# Nanobody binding to an addiction module component from Pseudomonadota

Target sequence: MSVSFDYDKALENPALAFDTPEAVLSQAGLSDAQKIEILRRWLFDATEIADAEAEGMEADRPLLERRVALALESLTNGNDVEPA

Starting nanobody, numbered sequentially along the chain: QVQLQESGGGLVQAGGSLRLSCAASERILSIFEMGWFRQGPGKEREFAAAILVKFGITYYADSVKGRFTISRDNDKNTVYLQMNSLKPDDTAVYYCAADRYFPPGLIEDEGAYSYWGQGTQVTVSS

Predicted structure:
Amino acid sequence: MSVSFDYDKALENPALAFDTPEAVLSQAGLSDAQKIEILRRWLFDATEIADAEAEGMEADRPLLERRVALALESLTNGNDVEPA
Amino acid sequence: QVQLQESGGGLVQAGGSLRLSCAASERILSIFEMGWFRQGPGKEREFAAAILVKFGITYYADSVKGRFTISRDNDKNTVYLQMNSLKPDDTAVYYCAADRYFPPGLIEDEGAYSYWGQGTQVTVSS
């Protein structure tokens, strides 16, 4: 068992690994690059679901999209971002 | 299939500005990410800038940060790269790239993008 956070598992399914997008920002053991990649994956997942539901169904996913986008923006807005 | 067409390249004096355009064959809101890469003479192709199209979240290489701005115009299905304070080292073929899906890897990696334009030459003279 790793003594650090399981980045690969979190990247595979961010919504299972974190209760909220904001929790990614405060997760110990993750670099800014790792946080960015997790939030990009989460944003893609949330967008995929919202696009499918927009075809005539209601969804609460636009709120999640916004929260993920804001968390991601806080890491990338004007900041130097180093690749992993 | 997404087809990309770059335009706006040319010759410009150092310190000048150019705006590159990348027109997509589909609505850019159906595209997850778009970016610009460049390849200078005798160099490997390198990341310049990217945008998560739906949300307007932007990324820049350190070498262009503060001088280049990526933006989008959804009505025209076009992404722009505004290049200011140009230097001779910015001379390169600039390629537009896009992907509909989350690819493995980082946004600055070429492997993150499935669709590529033909490139437009930018030459910055001293």

Every structure and every effect on binding described here is a computed prediction, and none is a measurement.

## CDR2 and CDR3 side chains

The first mutant carries I57E in the binder's CDR2 loop. The starting design has no reliable placement on the target, so the contacts of its Ile57 are unknown. Predicted affinity is lower than that of the parent sequence, meaning the best design so far. The mutant cannot be placed either, and the replacement is discarded.

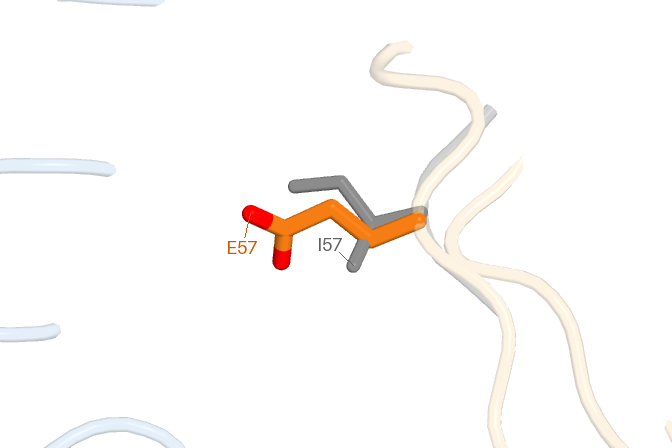
I57E, with the old binder laid onto the new pose, the old side chain gray and the new one orange; target residues, blue in close-ups, are too distant to appear here. The close-ups each come from a single predicted structure, whose polar contacts are dashed; the text goes by what most predictions agree on, which may be fewer bonds.

F55I exchanges a CDR2 aromatic ring, also without known partners, for a branched side chain. With it, the nanobody ends up a weaker predicted binder, so it keeps Phe55. No dependable contacts emerge to explain the loss.

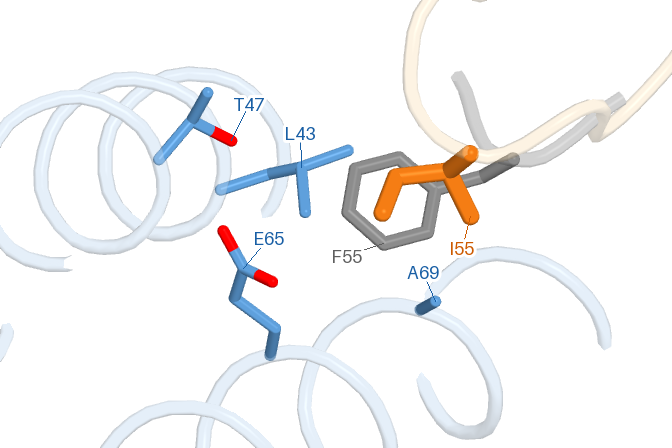
F55I with target Leu43, Thr47, Glu65 and Ala69.

L106E puts an acid in place of a CDR3 leucine whose contacts are undefined. The calculation suggests essentially unchanged binding, and the parent sequence stands. The new Glu106 rests against target Glu37, a pairing of like charges that may offer little.

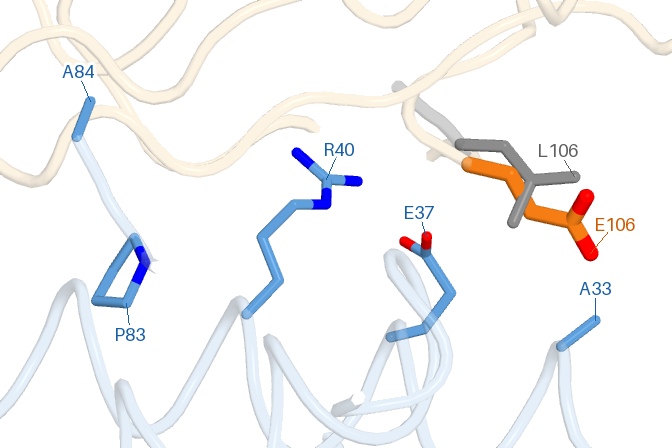
L106E with target Ala33, Glu37 and Arg40.

The next mutant combines F55L and Y59E in CDR2 with E108D in CDR3, all at positions without established contacts. It is dropped, as it is predicted to bind worse. Its placement is uncertain, and no single replacement can be blamed.

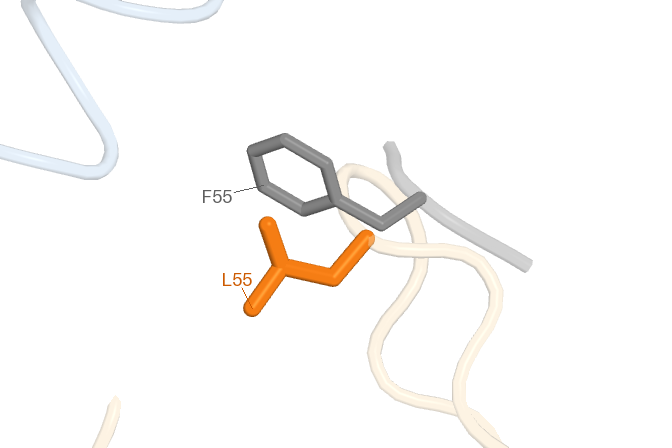
F55L, with the old binder laid onto the new pose and no target residue in range.

I57Y offers an aromatic ring in place of the binder's still unplaced Ile57. Computed binding is judged about equivalent to that of the parent sequence, so isoleucine stays. Again the complex is too uncertain to interpret.

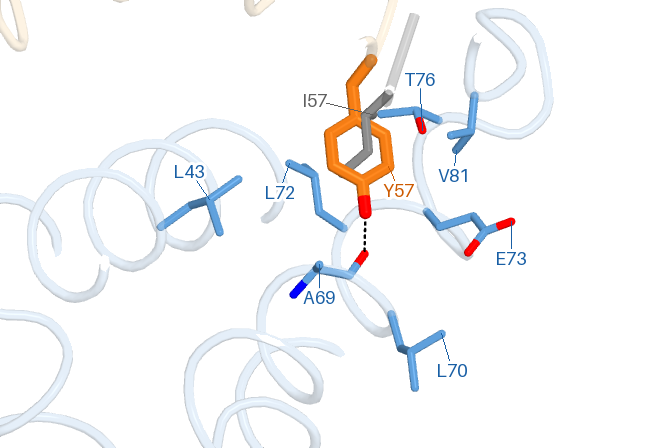
I57Y with target residues including Ala69, Leu72, Glu73 and Thr76.

Y101G removes the side chain of a CDR3 tyrosine with no known partners. The mutant outperforms the parent sequence in predicted binding and takes its place. The nanobody now has a credible pose, with its Gly101 just grazing target Phe44. Perhaps the tyrosine obstructs the approach, or glycine lets the loop bend suitably.

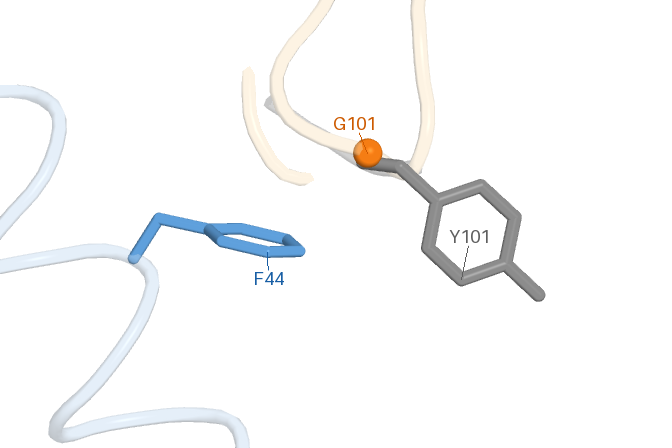
Y101G with target Phe44.

## CDR3 near target Glu37 and Arg40

E108T neutralizes binder Glu108, which has no consistent contact with the target. Predicted affinity seems about the same, and the replacement is not adopted. Thr108 also lacks a partner. Elsewhere, binder Lys54 gains contact with target Thr47 while binder Phe32 loses target Leu43, changes that may cancel.

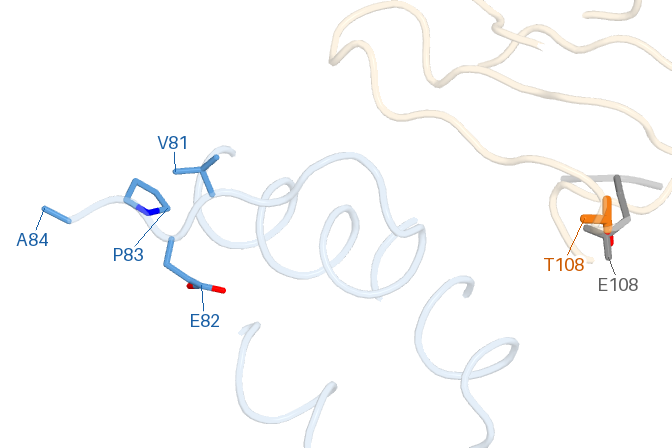
E108T with target Val81, Glu82, Pro83 and Ala84.

L106P alters binder Leu106, which now lies against target Glu37. Swap in proline and the nanobody becomes a stronger predicted binder, so L106P is carried forward. Pro106 only brushes target Glu37 and Arg40, and binder Phe32 loses target Leu43. The benefit may therefore lie in loop shape, since proline restricts the backbone in a way that neither leucine nor the earlier glutamate does.

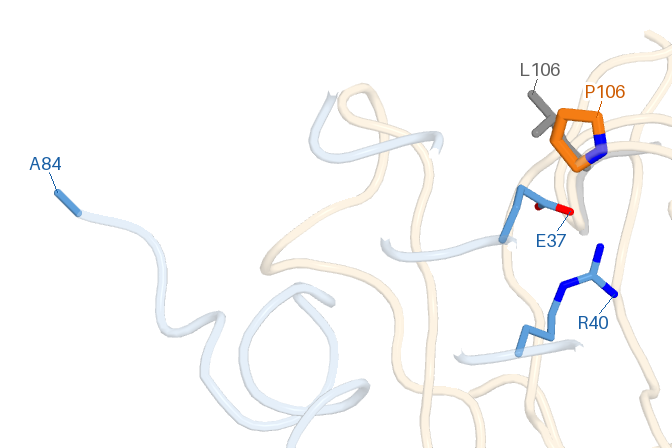
L106P with target Glu37, Arg40 and Ala84.

I107R puts a positive charge at binder Ile107, which leans on target Arg40. Modelling suggests poorer binding, and the parent sequence is retained. Arg107 forms a salt bridge with target Glu37 and touches target Ile36 and Arg40. Binder Tyr59, Pro103 and Pro104 gain contacts, but binder Phe32, Leu52 and Phe102 all lose theirs with target Arg40. Placing one arginine beside another may disturb more than the salt bridge repays.

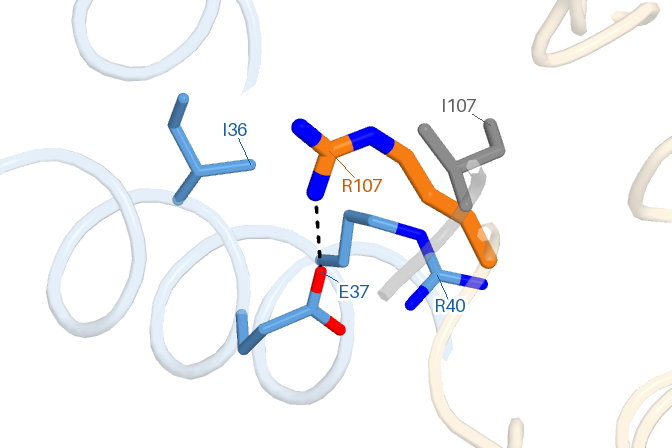
I107R with target Ile36, Glu37 and Arg40.

## CDR1 and its neighbouring loops

F32M, F55L, Y59R and P103M come together. In the parent sequence, Phe32 meets target Arg40 and Phe44, Phe55 meets target Leu43 and Glu65, Tyr59 meets target Ile36 and Thr76, and Pro103 skims target Arg40. This mutant is rejected, with far worse predicted binding. It no longer docks convincingly. Losing three aromatic rings is a plausible cause, though the individual effects cannot be separated.

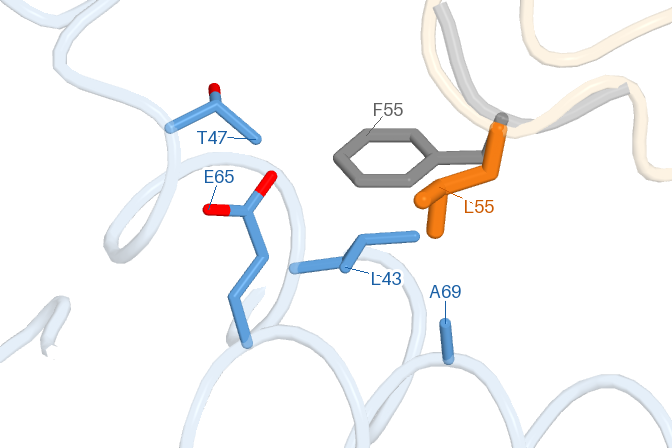
F55L, laid onto the earlier design's pose, with target Leu43, Thr47, Glu65 and Ala69.

F32Y, K54N and P103E change the same Phe32 and Pro103, along with binder Lys54, which forms a salt bridge with target Glu65. Computed binding is judged worse, and none is kept. The mutant has no trustworthy pose. Asparagine cannot preserve the charge pair, but the added hydroxyl or acid could also be responsible.

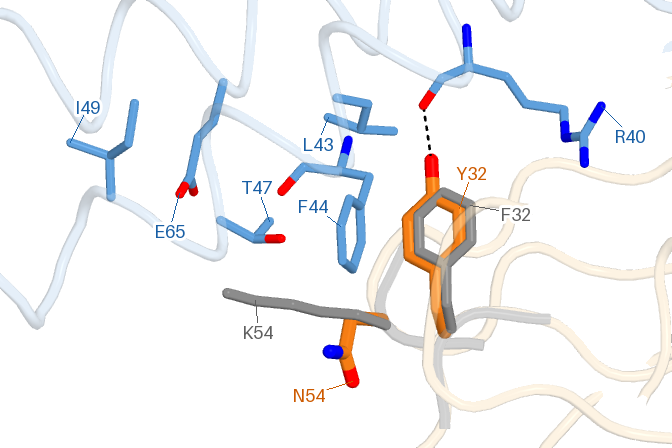
F32Y and K54N with target residues including Arg40, Leu43, Phe44 and Glu65.

L29S shrinks a CDR1 leucine that has no lasting contact with the target. Predicted binding parallels that of the parent sequence, which stays. Ser29 is equally uninvolved, which probably explains the tolerance.

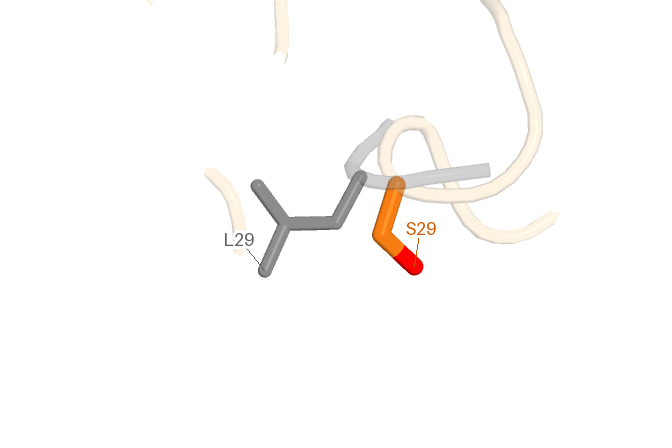
L29S, with no target residue near enough to draw.

## CDR3 along the target helices

P103S, I107W and D109S all fall in CDR3. Binder Pro103 lightly touches target Arg40, binder Ile107 sits against that same arginine, and binder Asp109 has no regular partner. Predicted affinity is higher, and this mutant becomes the parent sequence.

Neither serine engages the target, whereas Trp107 spans target Ile36, Arg40 and Leu72 and makes a backbone hydrogen bond to target Glu37. Binder Leu52 and Phe102 lose target Arg40, and Phe102 also loses target Arg41. A broad, uncharged indole suits both aliphatic neighbours and an arginine, so tryptophan is a plausible contributor, but no mutant tests it alone.

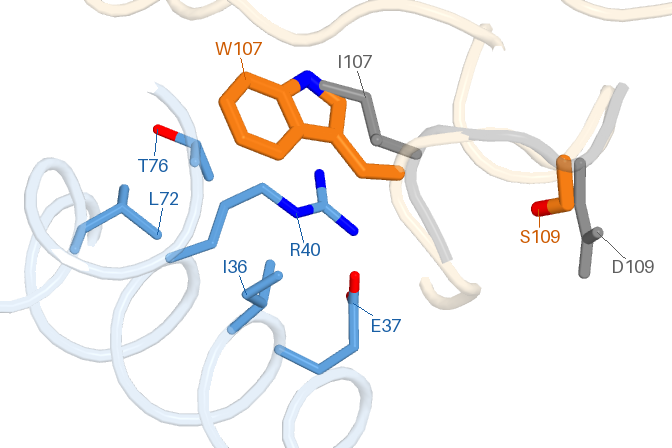
I107W and D109S with target Ile36, Glu37, Arg40, Leu72 and Thr76.

The next mutant carries L29S, F102G, P104S and E108T. Binder Leu29 and Pro104 have no stable partners, binder Phe102 lies against target Phe44 and Glu48, and binder Glu108 now sits near the like charge of target Glu37. The result is a stronger predicted binder, and all four are carried forward.

Gly102 only grazes target Phe44, and the other new residues make no persistent contact. However, binder Phe32 regains target Leu43 and binder Phe55 reaches target Thr47. A slimmer CDR3 and less charge repulsion may let those rings settle. L29S and E108T are each neutral alone in earlier backgrounds, but their share here is unresolved.

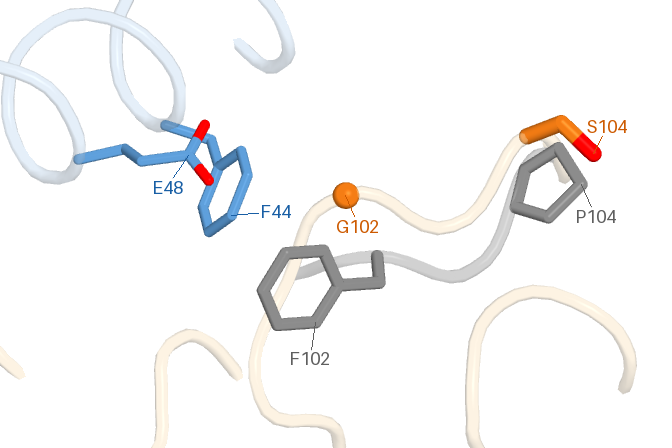
F102G and P104S with target Phe44 and Glu48.

## CDR2 near target Leu72 and Thr76

I57E returns, now with binder Ile57 nestled against target Ala69, Leu72 and Glu73. The calculation suggests far poorer binding, so isoleucine remains. The mutant loses its defined pose. Glutamate here would probably bury a charge against nonpolar side chains and next to another acid. This fits its earlier loss, and the earlier tolerance of uncharged tyrosine.

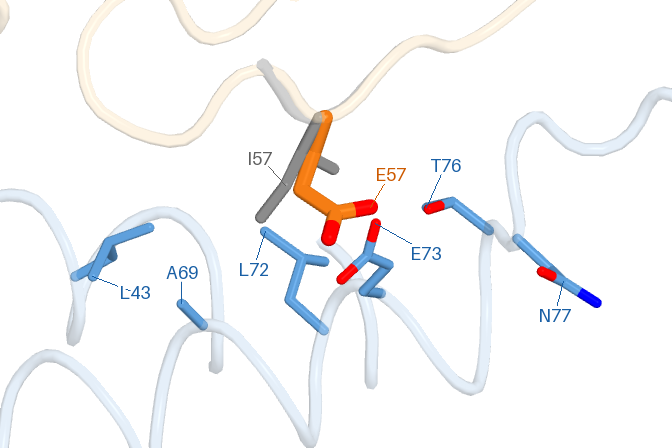
I57E, laid onto the earlier design's pose, with target residues including Ala69, Leu72 and Glu73.

Y59N shortens binder Tyr59, which touches target Ile36, Thr76 and Asn79. The prediction is no real gain or loss, and tyrosine stays. Asn59 holds no regular contact, and the nanobody shifts on the target. The ring's contacts may be dispensable, or the shift may compensate for them.

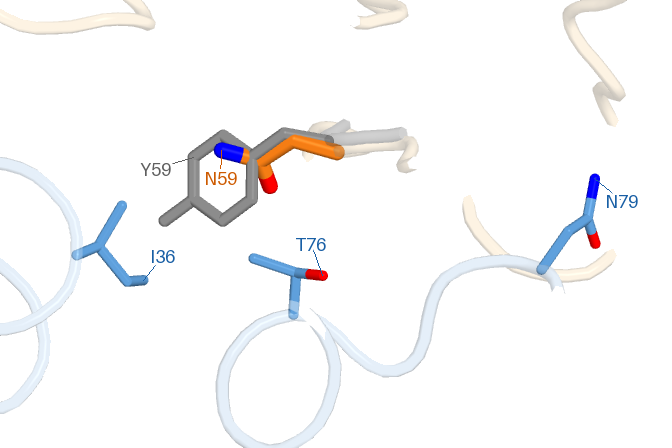
Y59N with target Ile36, Thr76 and Asn79.

## Charge pairs and loop backbones

F32Y, E33D, K54R and G101E are made together. Binder Phe32 contacts target Leu43 and Phe44, and binder Gly101 brushes target Phe44. Binder Glu33 and Lys54 form salt bridges with target Arg40 and Glu65, respectively. Computed binding is judged far worse, and the set is discarded. No reliable pose remains. E33D and K54R preserve charge but alter reach and shape, while the other two add polar bulk near a hydrophobic patch. Any of these could contribute.

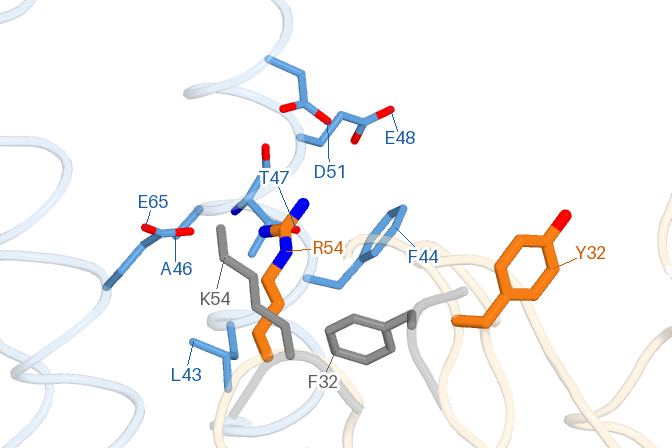
K54R and F32Y, laid onto the earlier design's pose, with target residues including Leu43, Phe44 and Glu65.

G105I adds a side chain to binder Gly105, whose backbone hydrogen-bonds to target Arg40. Modelled binding roughly matches that of the parent sequence, so glycine is retained. Ile105 makes the same bond, suggesting that this contact depends little on the side chain.

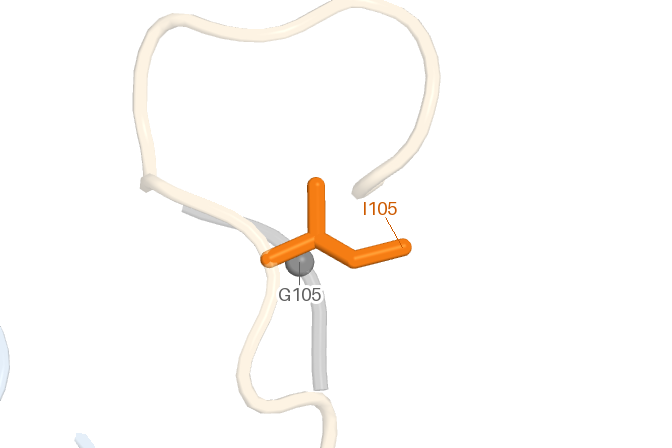
G105I, with no target residue close enough to be shown.

V53P changes a CDR2 valine that has no sustained target contact. Predicted affinity is higher, and the replacement is kept. Pro53 has no partner either, but nearby binder Phe55 gains contact with target Ala69. Proline may hold CDR2 in a shape that presents that ring better.

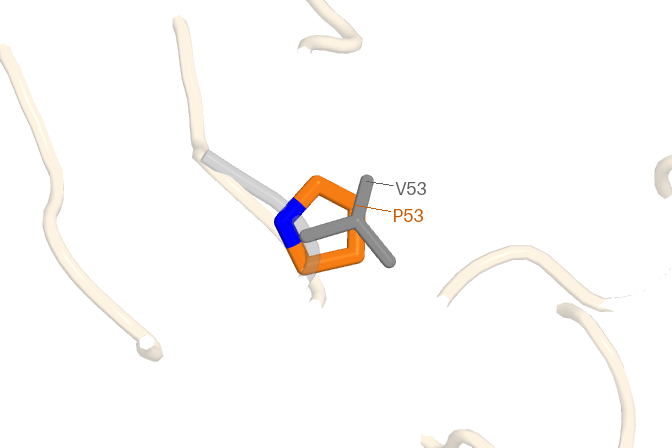
V53P, with no target residue within drawing range.

## The whole interface

The best design carries L29S, V53P, Y101G, F102G, P103S, P104S, L106P, I107W, E108T and D109S. It is predicted to bind far better than the starting nanobody, with a confidently modelled interface.

Final sequence: QVQLQESGGGLVQAGGSLRLSCAASERISSIFEMGWFRQGPGKEREFAAAILPKFGITYYADSVKGRFTISRDNDKNTVYLQMNSLKPDDTAVYYCAADRGGSSGPWTSEGAYSYWGQGTQVTVSS

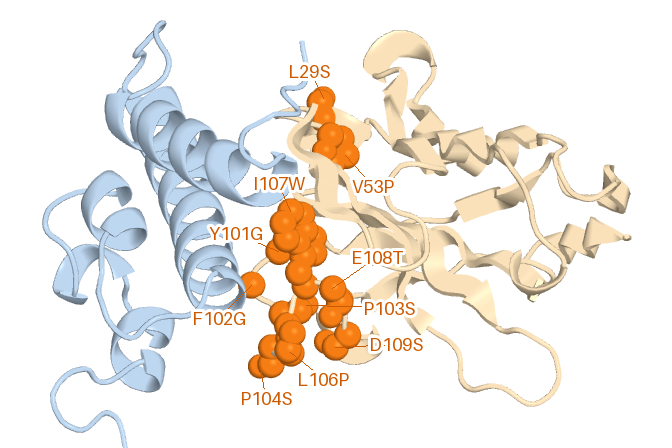
The final complex, with the target pale blue, the binder pale orange and the side chains that differ from the start as orange spheres.

The predictions favor a binder that covers the target's helices with aromatic and aliphatic side chains. Binder Phe32 covers target Leu43 and Phe44, binder Phe55 meets target Leu43, Glu65 and Ala69, and binder Trp107 spans target Ile36, Arg40 and Leu72. Binder position 57 suits an uncharged, largely hydrophobic residue against target Ala69, Leu72 and Glu73. Two salt bridges accompany this packing, from binder Glu33 to target Arg40 and from binder Lys54 to target Glu65. Backbone hydrogen bonds join binder Thr58, Gly105 and Trp107 to target Thr76, Arg40 and Glu37, respectively.

Around these contacts, the predictions favor glycine at binder position 101, a slim stretch following it, and prolines at 53 and 106, probably for loop shape. Binder positions 29, 59 and 105 tolerate the single replacements tried. The predictions argue against glutamate at 57, arginine at 107 and trading the ring at 55 for an aliphatic side chain. They also counsel caution with even conservative changes to binder Phe32, Glu33 and Lys54, although that evidence comes only from combined replacements.